Biochemist: The surface our binder covers is a largely hydrophobic stretch of strands, bordered by a helix and loops, on adenine phosphoribosyltransferase from Enterobacteriaceae.

The target sequence is: MSTRFKPGDNVLVVDDLLATGGTIEATVKLIRRLGGKVTDAAFIINLFDLGGEQRLEKQGLPVIAWCVSGH

Our 86-residue minibinder starts as: MIFKIKLSPKEVKEFKKKNKTKKEVLEKLIEGKKDSEEGKKLLKKIAKLRENEKEVTKQILEYFKNKNRVVVFLDPKTGYIYIIKN

The predicted pose of the binder on its target:
Amino acid sequence: MSTRFKPGDNVLVVDDLLATGGTIEATVKLIRRLGGKVTDAAFIINLFDLGGEQRLEKQGLPVIAWCVSGH
Amino acid sequence: MIFKIKLSPKEVKEFKKKNKTKKEVLEKLIEGKKDSEEGKKLLKKIAKLRENEKEVTKQILEYFKNKNRVVVFLDPKTGYIYIIKN
Repeated sequence: MSTRFKPGDNVLVVDDLLATGGTIEATVKLIRRLGGKVTDAAFIINLFDLGGEQRLEKQGLPVIAWCVSGH
Repeated sequence: MIFKIKLSPKEVKEFKKKNKTKKEVLEKLIEGKKDSEEGKKLLKKIAKLRENEKEVTKQILEYFKNKNRVVVFLDPKTGYIYIIKN
């Protein structure tokens, strides 16, 4: 595994779009396998009605978004 | 500092498919809502983001500098995970 992550590193995962949360969950799993501690996620667009934010919050992953639809 | 880690061919295929599905979901949502007040508000927000993409990117980067985060994003088009450290 890569040693690019160090103890104490807090990883923010960034993507353009949050829909159902499937893509970000897969990304987080990959980062964790690489030794990263994921603490939050940020998106340009959050399609709120599709439930991705709620899915991530259940996993303890706060979400930040610049555009939220369906609210 | 920017580091990158190469995705496996399986990971590239998986994430390309996921990105295509997300784009299709967004396009269908916009099409189904284009005549509603909710849809009109969403389209206006998206248009503003597209017109101000450089400023939005700057605000995102400034926010994360203030949080002392290691920023990670995955780009299946390039086949890499990018890791940005302060």

Structural biologist: All structures and outcomes here are model predictions, so experiments could disagree. Each round mutates the parent, the best binder so far.

Biochemist: Round 1 alters two binder strands, where Val71 grazes target Leu12 and Val14, and Ile83 rests on target Phe5. Do V71I and I83V make a better binder?

Structural biologist: No, predicted binding is about the same, so the parent stays. Both keep their partners, suggesting that these one-carbon changes are tolerated.

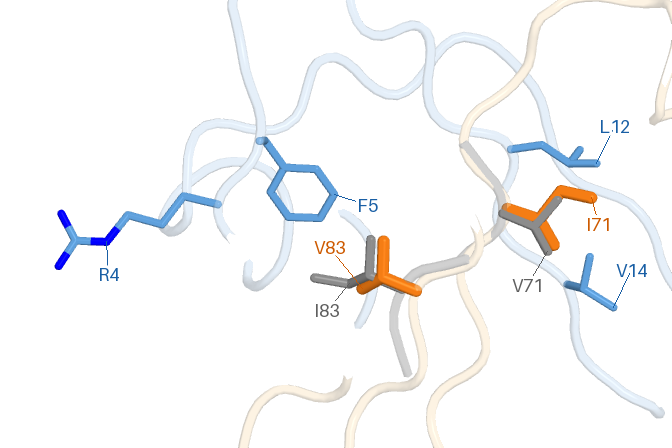
V71I and I83V near target Arg4, Phe5, Leu12 and Val14, with old side chains gray, new ones orange and target residues blue. Each close-up shows one of several predicted models, with close polar atoms joined by dashes; the description keeps to bonds found in a majority of the models.

Biochemist: Binder Ile60, in helix 2, touches target Trp66, and Leu74 touches target Thr27. Do I60F and L74I help, or are they a liability?

Structural biologist: They improve predicted binding, and both carry forward. Ile74 keeps its partner, while Phe60 reaches target Val14, Ala42, Phe43, Ile44 and Trp66. The ring plausibly fills a hydrophobic hollow, though neither mutation is tested alone.

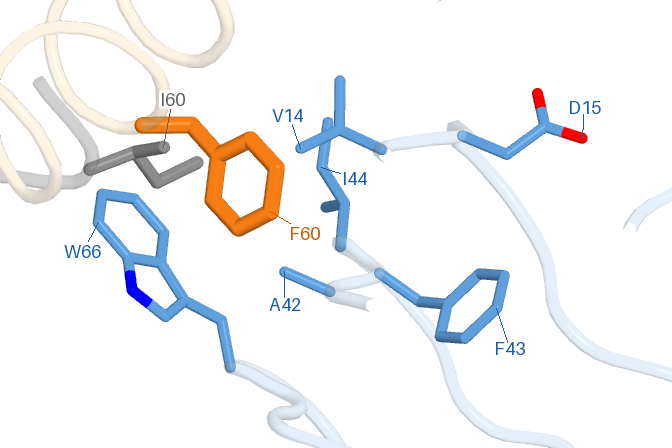
I60F among target Val14, Ala42, Phe43, Ile44 and Trp66.

Biochemist: Binder Glu11 meets target Leu30 and Arg33, Val70 meets target Asp9 and Val11, and Lys85 meets target Arg4 and Asp9. Do E11D, V70I and K85P cost anything?

Structural biologist: No, modelled binding holds, and the parent stays. Asp11 keeps the salt bridge to target Arg33, and Ile70 trades target Val11 for Phe5. Pro85 has no steady partner, so the lysine's contacts seem dispensable.

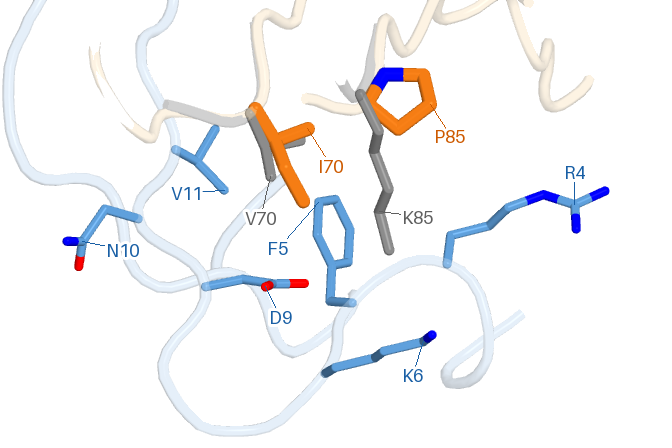
V70I and K85P near target Arg4, Phe5, Asp9 and Val11.

Biochemist: Binder Lys18 lies against target Thr23 and Ala26, Phe60 fills the hollow, and Arg69 pairs with target Asp40. Would K18Y, F60M and R69Y change binding?

Structural biologist: Yes, it is predicted to weaken. Tyr18 adds target Gly22, and Tyr69 replaces the salt bridge with a hydrogen bond. Met60 reaches only target Ala42 and Trp66, so poorer filling may contribute.

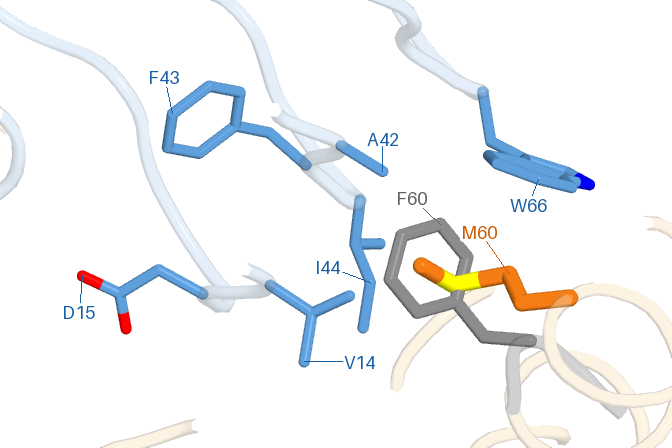
F60M among target Val14, Ala42, Phe43, Ile44 and Trp66.

Biochemist: Binder Glu11 pairs with target Arg33, and Ile74 touches target Thr27. Do E11F and I74L make a better binder?

Structural biologist: No, a far worse one in the model. Phe11 retains target Leu30 but loses the salt bridge, while Leu74 keeps its partner. The charge may matter, although undoing L74I could too.

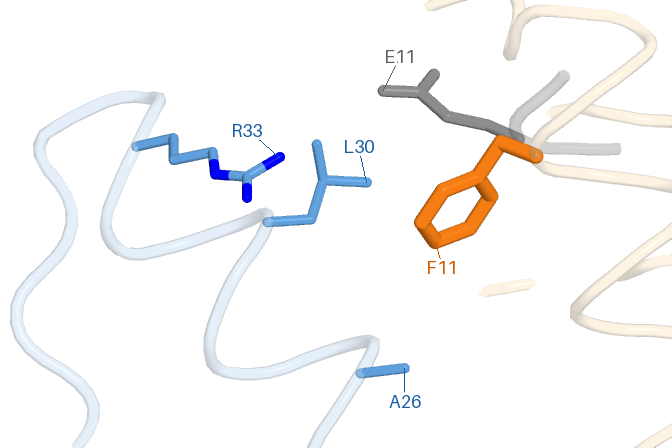
E11F beside target Ala26, Leu30 and Arg33.

Biochemist: Binder Phe60 occupies the hollow, and Val72 nestles against target Phe5, Val11 and Ile31. Are F60Y and V72I an improvement or a liability?

Structural biologist: A severe predicted liability, with no reliable binding arrangement. Burying a hydroxyl could be costly, as could crowding where the binder's backbone pairs with target Leu12 and Val14.

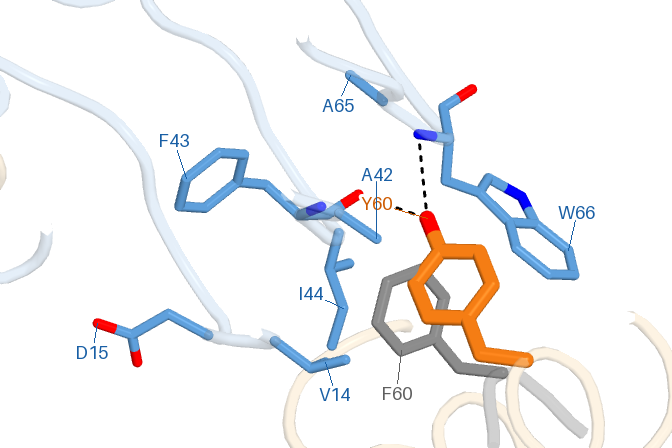
F60Y among target Val14, Asp15, Ala42, Ile44 and Trp66.

Biochemist: Binder Lys18 touches the target helix, Glu38 sits near like-charged target Asp49, and Lys45 leans on target Cys67. Do K18Y, E38D and K45G cost anything?

Structural biologist: Yes, much predicted binding is lost. Tyr18 adds target Gly22 and Asp38 hydrogen-bonds to target Ser69 and Gly70, but Gly45 hardly reaches the target. Glycine may also destabilize binder helix 2.

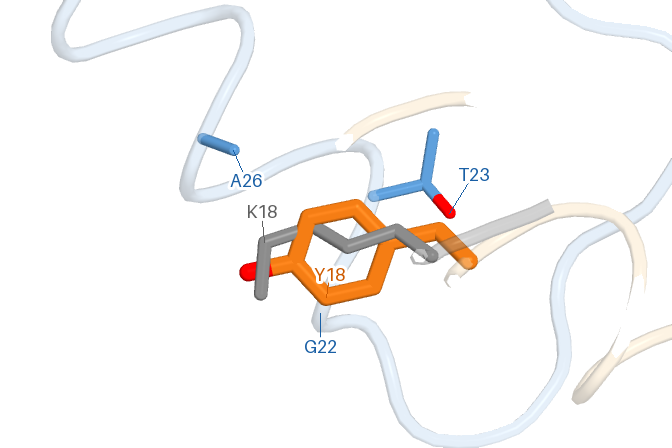
K18Y beside target Gly22, Thr23 and Ala26.

Biochemist: Binder Lys18 touches target Thr23 and Ala26, Val56 touches target Ile44, and Lys85 bonds to target Arg4 and Asp9. Would K18L, V56I and K85R change binding?

Structural biologist: Essentially no, by prediction, so none is kept. Leu18 retains only target Thr23, and Ile56 grazes target Ile44 and Trp66. Arg85 preserves both bonds, as suits another long, positive side chain.

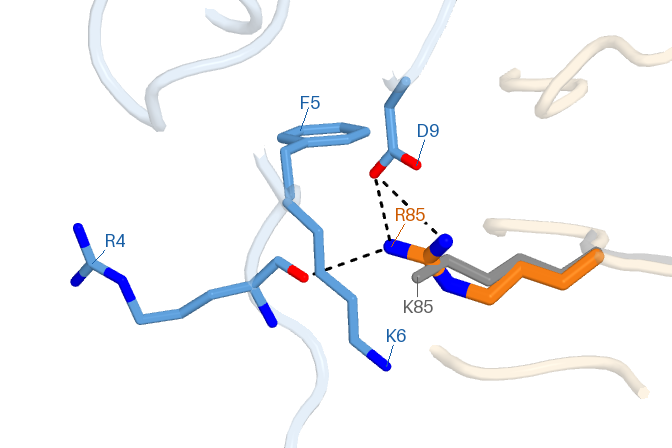
K85R near target Arg4, Phe5, Lys6 and Asp9.

Biochemist: Binder Glu11 pairs with target Arg33, Phe15 covers target Ala26, Thr27 and Leu30, and Lys45 meets target Cys67. Do E11L, F15S and K45W make a better binder?

Structural biologist: No, it is predicted to be far worse and cannot be placed with confidence. Losing both a ring and a salt bridge may loosen binder helix 1, and tryptophan's bulk could interfere too.

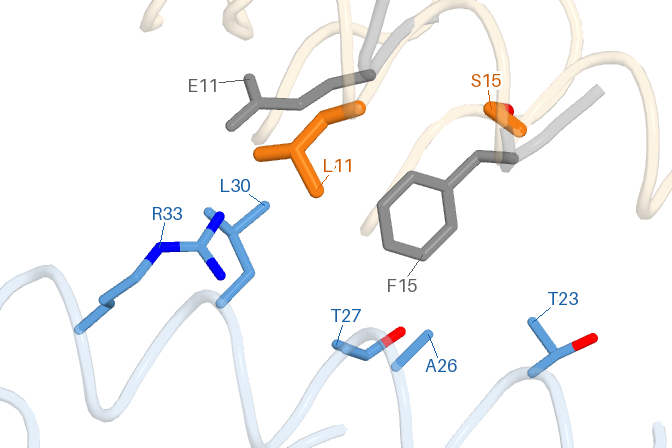
F15S and E11L laid onto the parent's pose, near target Ala26, Thr27, Leu30 and Arg33.

Biochemist: Binder Lys4 grazes target Arg4, Lys18 meets the target helix, and Phe60 fills the hollow. Do K4G, K18R and F60L help or hurt?

Structural biologist: They hurt predicted binding badly, leaving the contacts uncertain. Leucine may underfill the hollow, and glycine may weaken the binder's first strand.

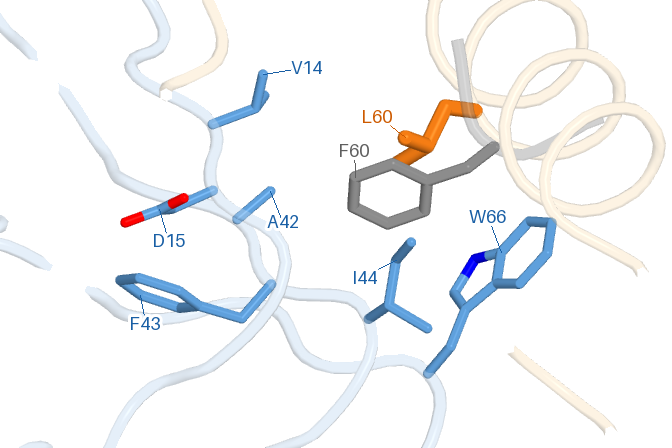
F60L laid onto the parent's pose, among target Val14, Ala42, Ile44 and Trp66.

Biochemist: Binder Lys18 touches target Thr23, Leu26 sits against target Leu17 and Leu47, and Lys85 pairs with target Asp9. Is there a cost to K18A, L26K and K85M?

Structural biologist: Yes, a large predicted loss, with no dependable pose. Positions 18 and 85 tolerate some other substitutions, so I suspect the charge placed against two target leucines.

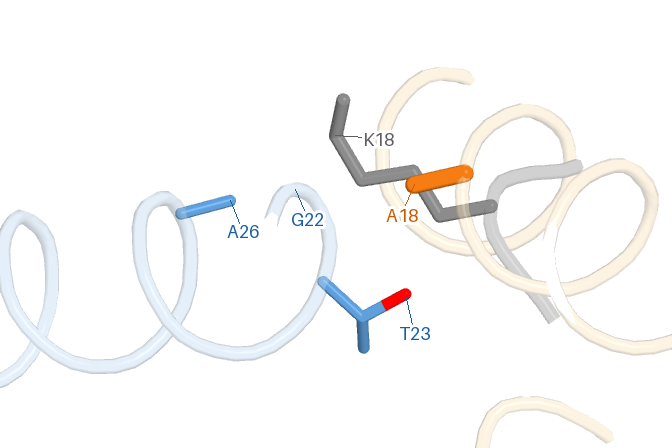
K18A beside target Gly22, Thr23 and Ala26.

Biochemist: Binder Ile5 touches target Arg4, Lys18 the target helix, and Lys85 target Arg4 and Asp9. Would I5L, K18L and K85R alter binding?

Structural biologist: Yes, the model has it weaker. Leu18 meets target Gly22 and Thr23, and Arg85 keeps its partners. Leu5 moves onto target Leu30 and Leu34, while binder Glu11 and Ile81 lose that Leu30 contact. Since the other two mutations appear in neutral round 8, I5L is the likelier cause.

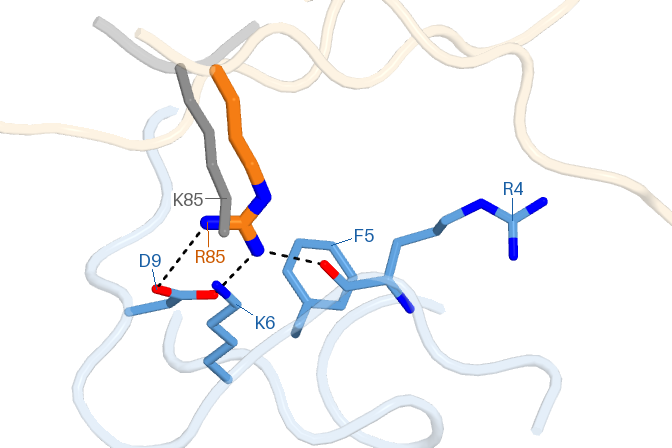
K85R beside target Arg4, Phe5, Lys6 and Asp9.

Biochemist: Binder Glu11 contacts target Leu30 and Arg33, and Val70 target Asp9 and Val11. Do E11D and V70L give a better binder?

Structural biologist: No, the prediction is about level, and the parent stays. Asp11 loses target Leu30, and Leu70 swaps target Val11 for Phe5. The salt bridge and backbone pairing survive, which may be enough.

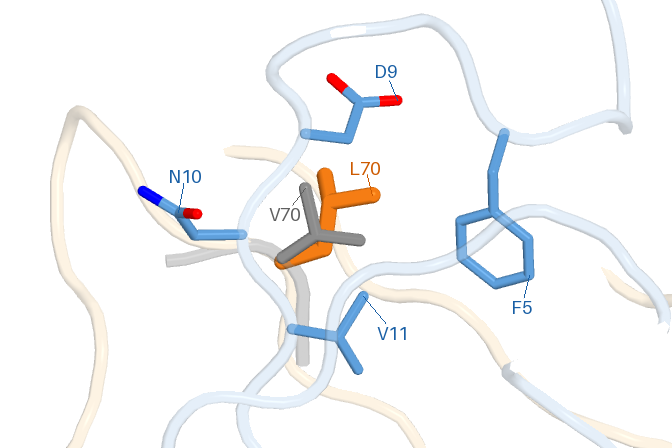
V70L near target Phe5, Asp9, Asn10 and Val11.

Biochemist: Binder Lys18 meets the target helix, Leu26 the two target leucines, and Val72 target Phe5, Val11 and Ile31. Do K18R, L26N and V72L improve binding or harm it?

Structural biologist: They greatly harm predicted binding, and no convincing pose emerges. Again, polarity at 26 or extra bulk at 72 could be responsible, though Arg18 is not cleared.

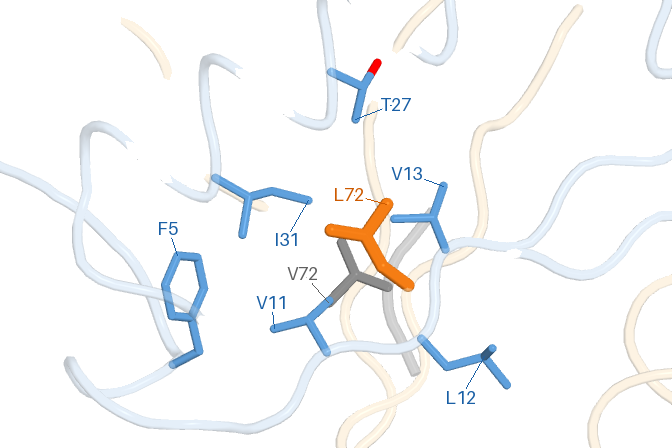
V72L among target Phe5, Val11, Val13 and Ile31.

Biochemist: Binder Leu29, in helix 1, touches target Leu47 and Leu50, loop residue Asn68 grazes target Asn10, and Lys85 pairs with target Asp9. Do L29Y, N68F and K85R cost anything?

Structural biologist: No, predicted binding gains greatly, and all three carry forward. Tyr29 keeps both leucines and hydrogen-bonds to target Asp49, while Phe68 spreads over target Leu12, Asp40 and Ile64. Arg85 merely retains its partners, so the rings probably matter more: one suits a partly polar edge, and the other covers hydrophobic strand surface.

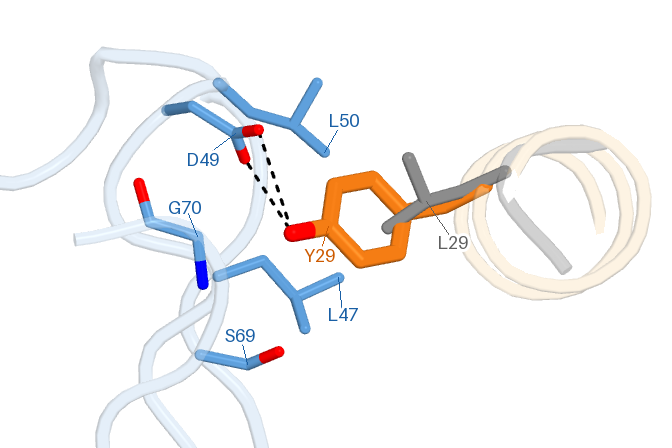
L29Y near target Leu47, Asp49 and Leu50.

Biochemist: Binder Lys33 pairs with target Asp49, Tyr63 touches target Trp66, and Val71 covers target Leu12 and Val14. Would K33E, Y63D and V71S change binding?

Structural biologist: Yes, it is predicted to be far weaker, with no trustworthy pose. Glu33 probably repels target Asp49, while the other two remove hydrophobic packing.

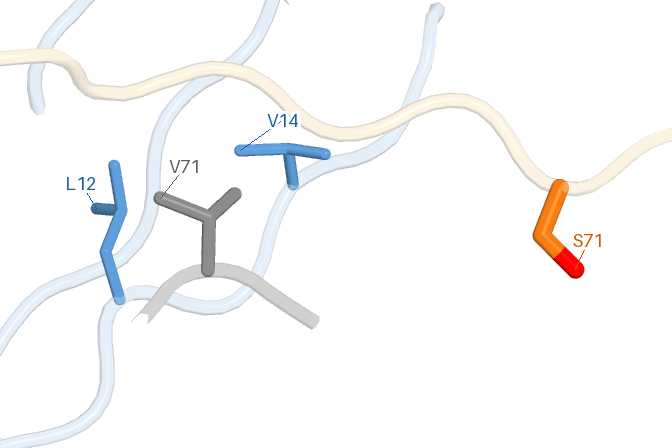
V71S laid onto the parent's pose, beside target Leu12 and Val14.

Biochemist: Binder Gln59 grazes target Trp66, Phe68 covers target Leu12, Asp40 and Ile64, and Ile74 touches target Thr27. Do Q59F, F68L and I74H make a better binder?

Structural biologist: No, a far worse one by prediction. Phe59 gains packing against target Ile64, Ala65 and Trp66, but Leu68 retains only target Leu12, and His74 merely brushes target Val14. Binder Phe60 also loses target Val14, and together these losses seem to outweigh the gain.

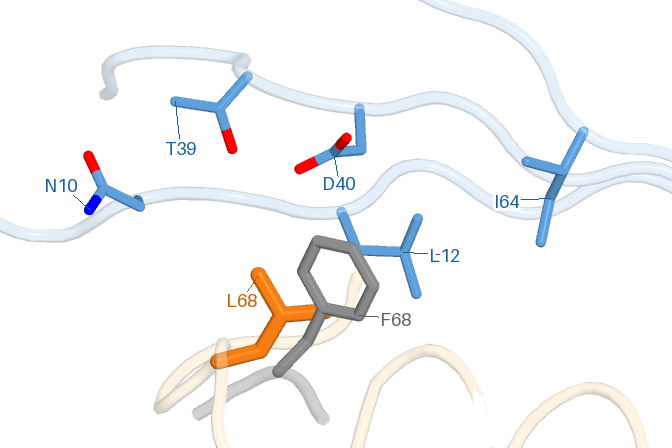
F68L near target Leu12, Asp40 and Ile64.

Biochemist: Which design is best overall?

Structural biologist: The one from round 15, carrying L29Y, I60F, N68F, L74I and K85R. It is predicted to bind far better than the start, with a confidently modelled interface.

Its sequence is: MIFKIKLSPKEVKEFKKKNKTKKEVLEKYIEGKKDSEEGKKLLKKIAKLRENEKEVTKQFLEYFKNKFRVVVFIDPKTGYIYIIRN

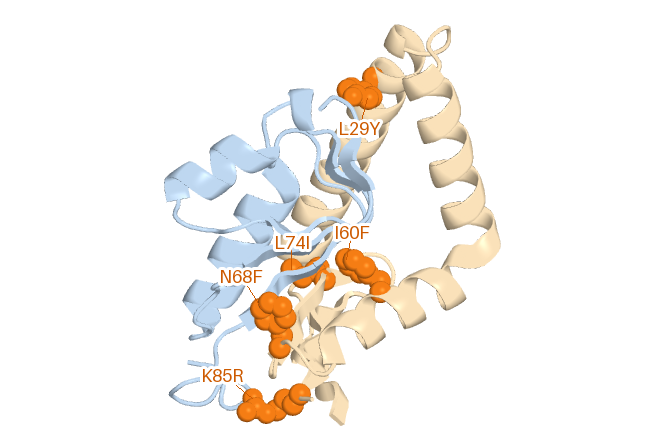
The final complex, with the target pale blue, the binder pale orange and side chains that differ from the start as orange spheres.

Biochemist: What does this target want from a binder?

Structural biologist: The predictions favor aromatic rings on its hydrophobic patches: binder Phe60 in the hollow, Phe68 over target Leu12 and Ile64, Phe15 against the target helix, and Tyr29 where its hydroxyl can reach target Asp49. They favor a paired binder strand bearing Val71, Val72 and Ile74, a nonpolar Leu26, and complementary charges, acidic at 11 and basic at 33. Binder positions 70 and 85 look more forgiving.

They disfavor replacing Phe60, even with tyrosine, enlarging Val72, putting polar groups on hydrophobic contacts, and adding glycine to helices or strands. Because the mutations come in groups, each single-position preference remains an inference.